An arginine on one of the target's helices stood at the center of this site, offering a binder both a positive charge and a long hydrocarbon stem to lean against. The target was a NERD domain-containing protein from Longispora, possibly a single domain of it, and the binder was a 63-residue minibinder. All structures and binding effects described here were calculated, and none was measured.

Target sequence: MSAGWLERRRAAKAERSANGARQKVVDRITRLGPDWRLLDARSFGLPGSLDFLLFGPGGIFTIQVKSQGRTRVQLAGDVIQIDGKRPPYIPSARRDAKLASGALTRATGRTIPVTPVIVFVGSGQLSMQGLPKGCLVAHNRELERILATRGSFLSARSVDTLYEVAARPSTWVPVEQQRSRAA

Starting binder: LKLKVKKEGDKYIFTKAPDDKSPSDEFYHMSWQYIEKDVGEDADPDDYKFSKKGNTITFEKKQ

Predicted complex (target, then binder):
């Protein structure tokens, strides 16, 4: 009984921290201006811990938010090390981005590239000794600047169209895996 | 990626070669890492104005 109460208290605190981290990311993305559109993606049923989809002149992004306090984050290629542990954040982010790309490609009939983004909130320092290919890793305090440095290859019309497609729940219904299991 | 660095008081100017095809996030991260080494690990990007124009990134300390 007391152990169950403590577990619920810890889970509630973790949820408040995660909500706060997500809001800080939203605040940073808002600085990019109205040409960038943000979509809450937590209900899309992707296997990772995807928080948002982001659409803008610089591309289409899956965003995973990590609340890590003041712990140093070390990045070397595809390896993220935090407090002696190596969580598989980069493979997970790539998997979600690939699935999002597949869903958007099926919905539009055109190849839609999606870039995974991992954002650390409250981290002490992000030390980089080699960047992963095809995955952005950033502190929240630099996120909008890194996104703004990308080239412009999507028109505002393309951004709005892709945003509208992504906002439809039917876009995210997994077809083969769930049908296979249901049969 | 090789950066030319110029420091004018509180302003840092980073220039990469015009034919350098390094990803934009690498250009940003190497530029900011230089400032961290010069100023200290606790340097805060929010204390600096930021701009990128072509092959040049500029950080200038806010007053």
């Amino acid at each position: 009984m007391s152990a169950g109460w403590l577990e619920r208290r810890r889970a509630a605190k973790a949820e408040r921290s995660a909500n706060g981290a997500r809001q800080k990311v939203v605040d940073r993305i808002t600085r990019l201006g109205p040409d960038w559109r943000l979509l809450d993606a937590r209900s899309f049923g992707l296997p990772g811990s995807l928080d948002f989809l982001l659409f803008g002149p610089g591309g289409i992004f899956t965003i995973q938010v990590k609340s890590q306090g003041r712990t140093r984050v070390q990045l070397a290629g595809d390896v993220i090390q935090i407090d002696g542990k190596r969580p598989p954040y980069i493979p997970s982010a790539r998997r979600d981005a690939k699935l999002a790309s597949g869903a958007l490609t099926r919905a539009t009939g055109r190849t839609i590239p999606v870039t995974p983004v991992i954002v650390f909130v409250g981290s002490g320092q992000l030390s980089m000794q080699g960047l992963p290919k095809g995955c952005l890793v950033a502190h929240n305090r630099e996120l909008e600047r890194i996104l703004a440095t990308r080239g412009s290859f999507l028109s505002a019309r393309s951004v709005d169209t892709l945003y509208e497609v992504a906002a439809r729940p039917s876009t995210w219904v997994p077809v083969e895996q769930q049908r296979s299991r249901a049969a | 990626l090789k950066l030319k660095v110029k420091k004018e008081g509180d302003k840092y100017i980073f220039t990469k070669a015009p034919d350098d095809k390094s990803p934009s996030d690498e250009f940003y991260h190497m530029s900011w890492q230089y400032i961290e080494k010069d100023v200290g690990e606790d340097a805060d990007p929010d204390d600096y104005k930021f701009s990128k124009k072509g092959n040049t990134i500029t950080f200038e300390k806010k007053q």

That arginine was Arg145. Its helix also carried Ile146 and Thr149, and nearby lay a hydrophobic patch of Met128, Leu131 and Leu136. The binder met this surface with its first helix, its third strand and the loop between them. Each design was compared with the incumbent, the best design up to that point.

D46E replaced a binder loop aspartate that formed a salt bridge with the target's Arg28. The design scored far below the starting binder, and its position on the target could not be predicted reliably. Glutamate keeps the charge but adds a methylene group, so the bridge or the loop's shape probably depended on the shorter side chain.

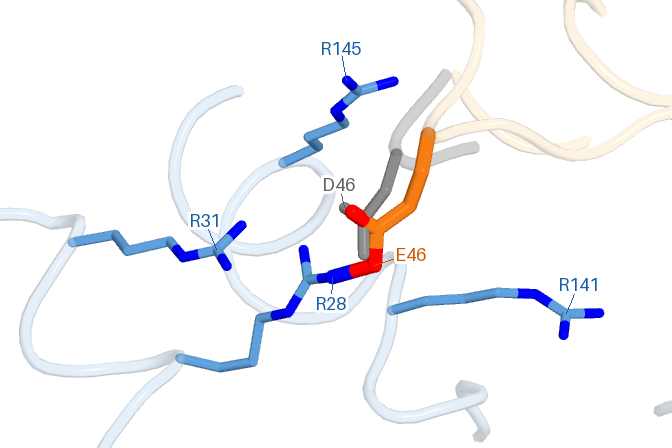
D46E near the target's Arg28, Arg31, Arg141 and Arg145, with the old side chain gray, the new one orange and target residues blue. The close-ups each come from a single predicted structure, whose polar contacts are dashed; the text goes by what most predictions agree on, which may be fewer bonds.

F59L altered the binder's fourth strand, where Phe59 only grazed the target's Arg145. The calculation disfavored it. Leucine grazed the same residue, the binder's His29 gained contact with the target's Ile146, and the binder's Lys62 no longer sat near the like charge of Arg145. Those apparently helpful shifts did not explain the result; the ring may have been supporting the binder's own fold.

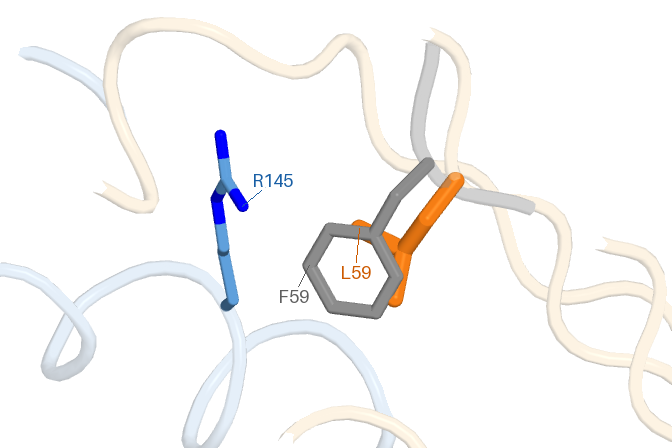
F59L beside the target's Arg145.

S24M changed a serine in the binder's first helix that lay against the target's Thr149 and hydrogen-bonded to it. This replacement was expected to hurt, and it left the binding arrangement uncertain. Methionine lacks the hydroxyl and is much longer, so it may have crowded a close approach to the target's helix.

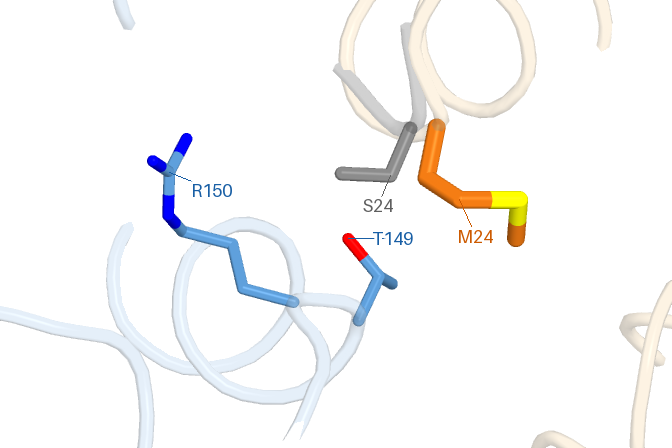
S24M with the target's Thr149 and Arg150.

H29F, in the same binder helix, replaced a histidine that rested on the target's Met128 and Leu131 and hydrogen-bonded to the backbone of Val137. The design was predicted to bind much more weakly, with no dependable placement. Phenylalanine might seem suited to such hydrophobic neighbors, but a somewhat larger ring without nitrogens probably fitted poorly beside exposed polar backbone.

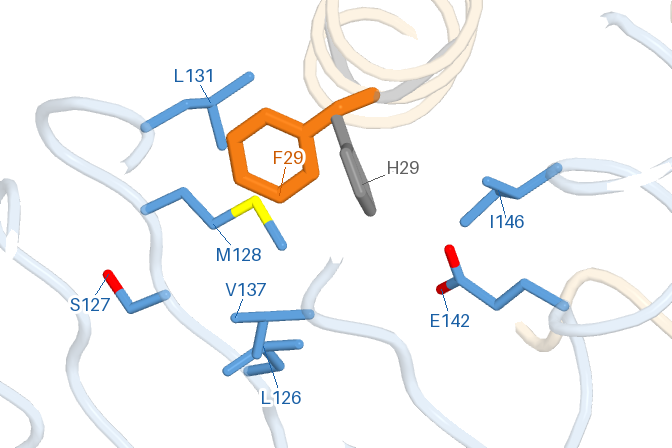
H29F overlaid on the incumbent's pose, among target residues including Met128, Leu131 and Val137.

K52E reversed a charge on the binder's third strand, where Lys52 lay along the target's Thr149. By the score it was far inferior, and no trustworthy complex emerged. Thr149 sits at the end of its helix, where free backbone carbonyls would plausibly welcome an amino group and repel a carboxylate.

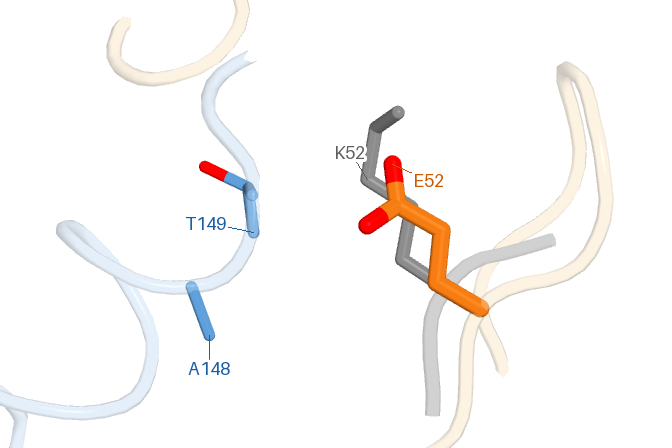
K52E overlaid on the incumbent's pose, beside the target's Ala148 and Thr149.

F50L, on the same binder strand, removed a ring that covered the target's Arg145 and Thr149. The calculation strongly disfavored this design and could not place it with confidence. Leucine preserves hydrophobicity, which suggested that the broad, flat face of phenylalanine mattered too. Such faces lie well against arginine.

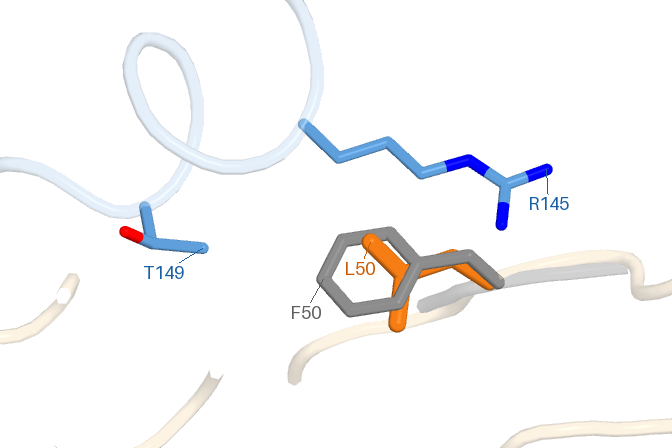
F50L overlaid on the incumbent's pose, with the target's Arg145 and Thr149.

F50D exchanged that same ring, and its contacts with the target's Arg145 and Thr149, for a short acid. It scored far below the incumbent, and its docking was unresolved. An opposite charge near the arginine evidently did not compensate. As with leucine, the likely cost was the loss of aromatic surface.

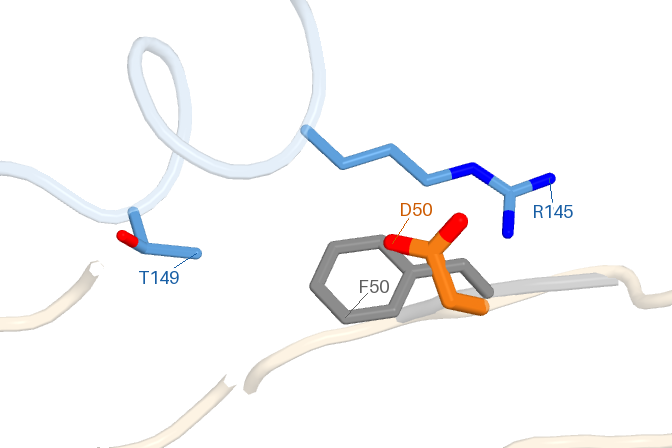
F50D overlaid on the incumbent's pose, with the target's Arg145 and Thr149.

Y28N replaced a tyrosine in the binder's first helix that nestled against the target's Glu142, Arg145 and Ile146. Much weaker binding was predicted, and the model settled on no convincing arrangement. Asparagine can form hydrogen bonds, but it was probably too small and polar to fill the space the ring had occupied.

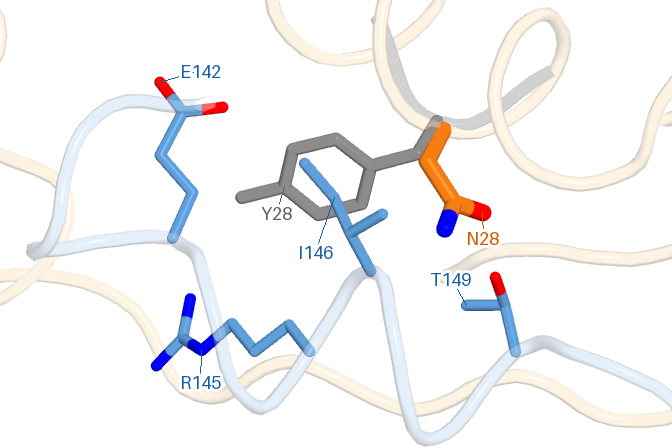
Y28N overlaid on the incumbent's pose, near the target's Glu142, Arg145, Ile146 and Thr149.

H29A cut back to a methyl group the binder histidine that touched the target's Met128, Leu131 and Val137 backbone. This was expected to hurt badly, and the binder's placement became doubtful. Alanine presumably left a gap. Since phenylalanine had also fared poorly, neither relieving bulk nor supplying a hydrophobic ring seemed to substitute for imidazole.

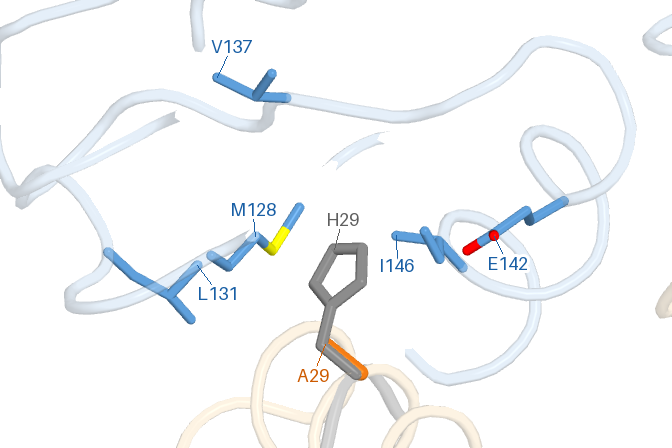
H29A overlaid on the incumbent's pose, among target residues including Met128, Leu131 and Val137.

S24L put a branched hydrophobic residue in place of the binder serine that touched and hydrogen-bonded to the target's Thr149. The design was far inferior by the score and had no well-defined binding mode. Together with methionine, it pointed to a cramped position, where rigid leucine may have been even harder to accommodate than a flexible chain.

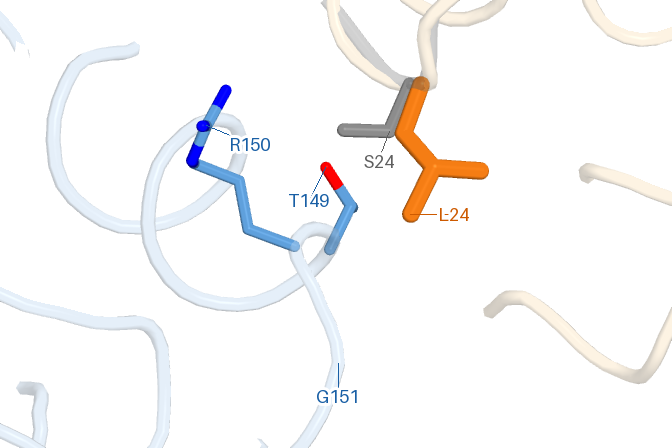
S24L with the target's Thr149, Arg150 and Gly151.

H29Y offered a hydroxyl-bearing ring where the binder's histidine had met the target's Met128, Leu131 and Val137 backbone. It scored below the incumbent, though less severely than phenylalanine or alanine, and its position was likewise uncertain. The hydroxyl may have restored some polar character, but the comparisons suggested a preference for histidine's particular combination of size and polarity.

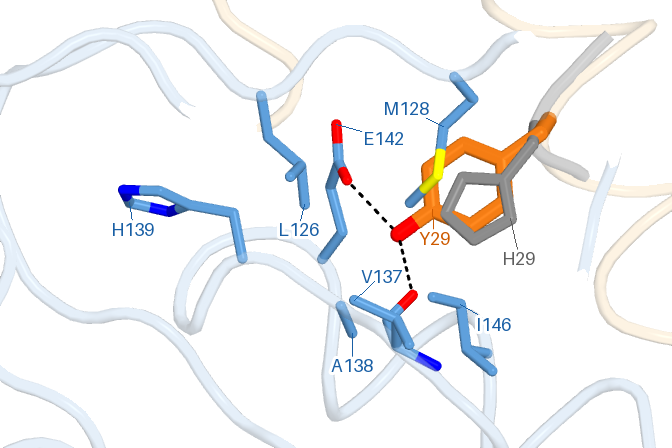
H29Y among target residues including Met128, Val137, His139 and Ile146.

D25L replaced an aspartate in the binder's first helix that leaned on the target's Leu136. The calculation heavily disfavored it and gave no credible complex. Pairing leucine with leucine looks attractive, and the original contact did not explain the loss. Aspartate often stabilizes the first turn of a helix, which may have been its role here.

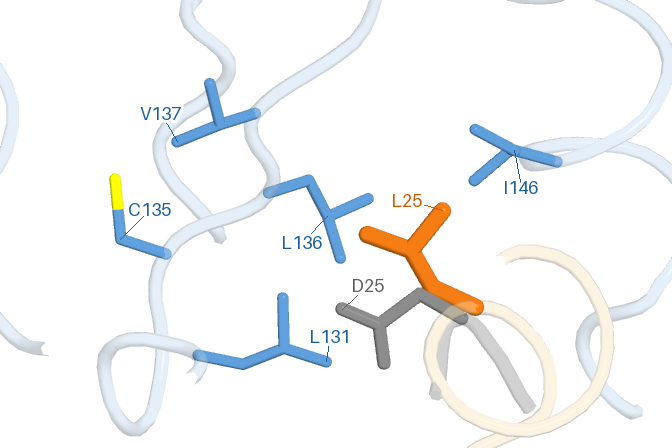
D25L overlaid on the incumbent's pose, near target residues including Leu131, Cys135 and Leu136.

A43L enlarged a binder loop alanine that had no consistent contact with the target. The design was predicted to bind more tightly and became the incumbent. Leucine made no consistent contact either. Meanwhile, the hydrogen bonds from the binder's Ser24 and His29 to the target's Thr149 and Val137 disappeared, as did a salt bridge between the binder's Glu41 and the target's Arg72. The contacts therefore did not account for the gain, although leucine may have steadied the loop from within the binder. The result also suggested that Ser24 and His29 were valuable for their fit, beyond those hydrogen bonds.

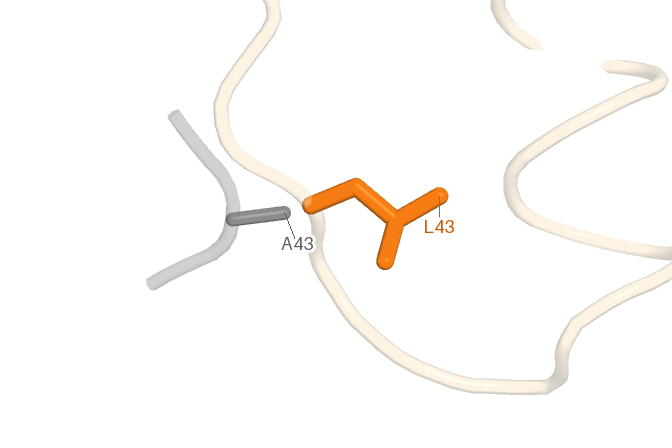
A43L, with no target residue close enough to be drawn.

Y48W, made with Leu43 in place, altered a residue in the binder's third strand whose backbone hydrogen-bonded to the target's Arg145. It scored far below the new incumbent and could not be docked with any certainty. Tryptophan has the same backbone atoms, so the effect was probably indirect: its larger ring may have disturbed the local structure that presented them to the arginine.

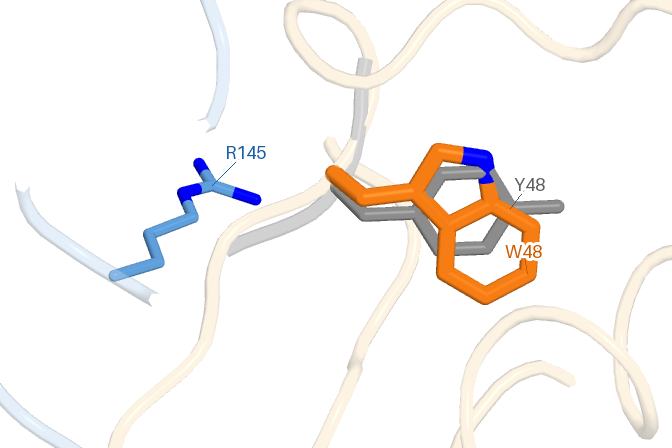
Y48W overlaid on the incumbent's pose, beside the target's Arg145.

E26L, also built on the A43L design, replaced a glutamate in the binder's first helix that rested against the target's Leu131. This replacement was expected to hurt. Leucine kept the contact, and the binder's Lys52 gained a hydrogen bond to the backbone of the target's Thr149, so the contacts offered no explanation. Glutamate's stem may already have supplied enough nonpolar surface, while its charge suited the start of the helix.

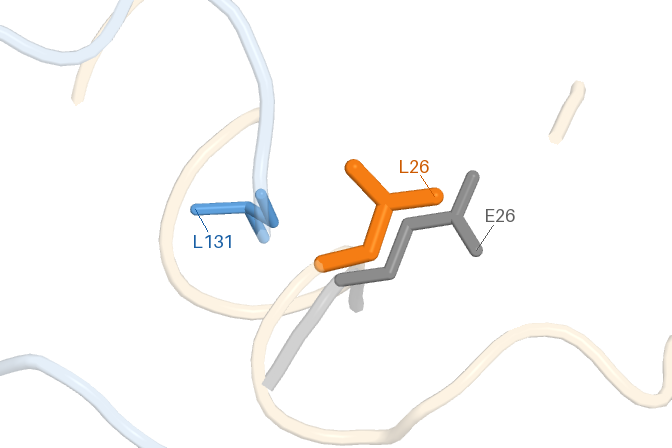
E26L beside the target's Leu131.

D42T, again in the A43L design, changed a binder loop aspartate that just brushed the target's Gln125. The calculation favored it, and it became the incumbent. Threonine's contact with Gln125 was equally slight, leaving the gain unexplained at the interface. Removing a charge from an acidic loop, or restricting that loop with a branched side chain, may have helped.

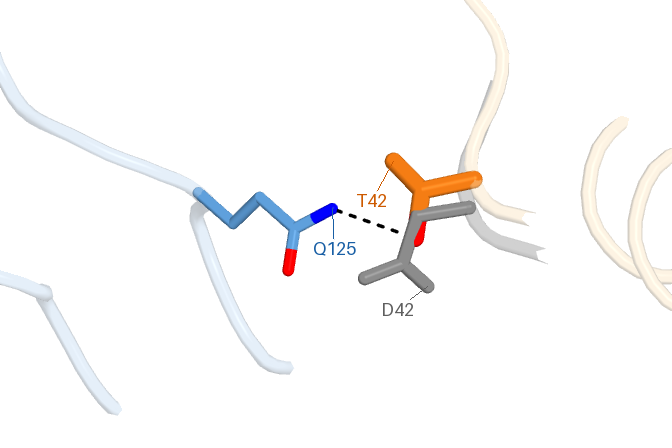
D42T beside the target's Gln125.

The best design overall was thus D42T/A43L, which scored far above the starting binder and had a confidently predicted interface.

Final binder: LKLKVKKEGDKYIFTKAPDDKSPSDEFYHMSWQYIEKDVGETLDPDDYKFSKKGNTITFEKKQ

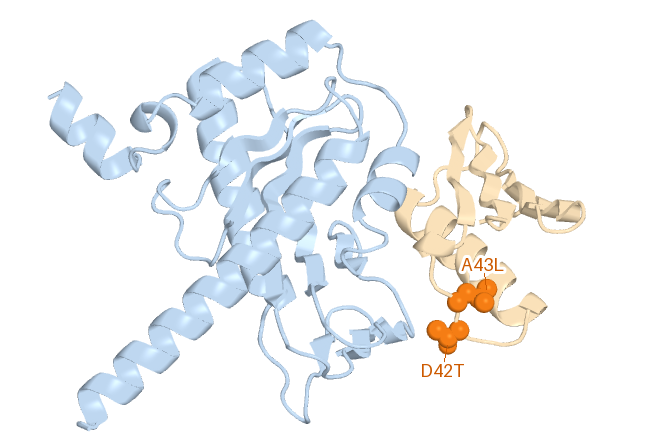
The final complex, with the target pale blue, the binder pale orange and the side chains changed by D42T/A43L as orange spheres.

Taken together, the predictions favored a binder that surrounded the target's Arg145 with aromatic rings and backbone hydrogen bonds. In the final model, the binder's Tyr28 and Phe50 lay against that arginine, while the backbones of Pro45 and Tyr48 bonded to it. Tyr28 also touched the target's Ile146 and hydrogen-bonded to Glu142. Around the target's Thr149, the calculation preferred a small residue at binder position 24 and lysine over glutamate at 52, where the lysine finally bonded to the backbone of the target's Arg150. Against the target's Met128, Leu131 and Leu136, it preferred the binder's polar His29, Glu26 and Asp25 to every alternative tried. Short acids served the target's other arginines, with the binder's Asp46 paired to Arg28 and its Asp44, which was never varied, to Arg141.

The predictions argued against giving up the rings at binder positions 28, 50 and 59, enlarging the residues at 24, 46 and 48, or adding hydrophobic side chains merely because the facing surface was hydrophobic. What they favored was keeping the central contacts and adjusting the adjoining loop, with threonine at 42 and leucine at 43.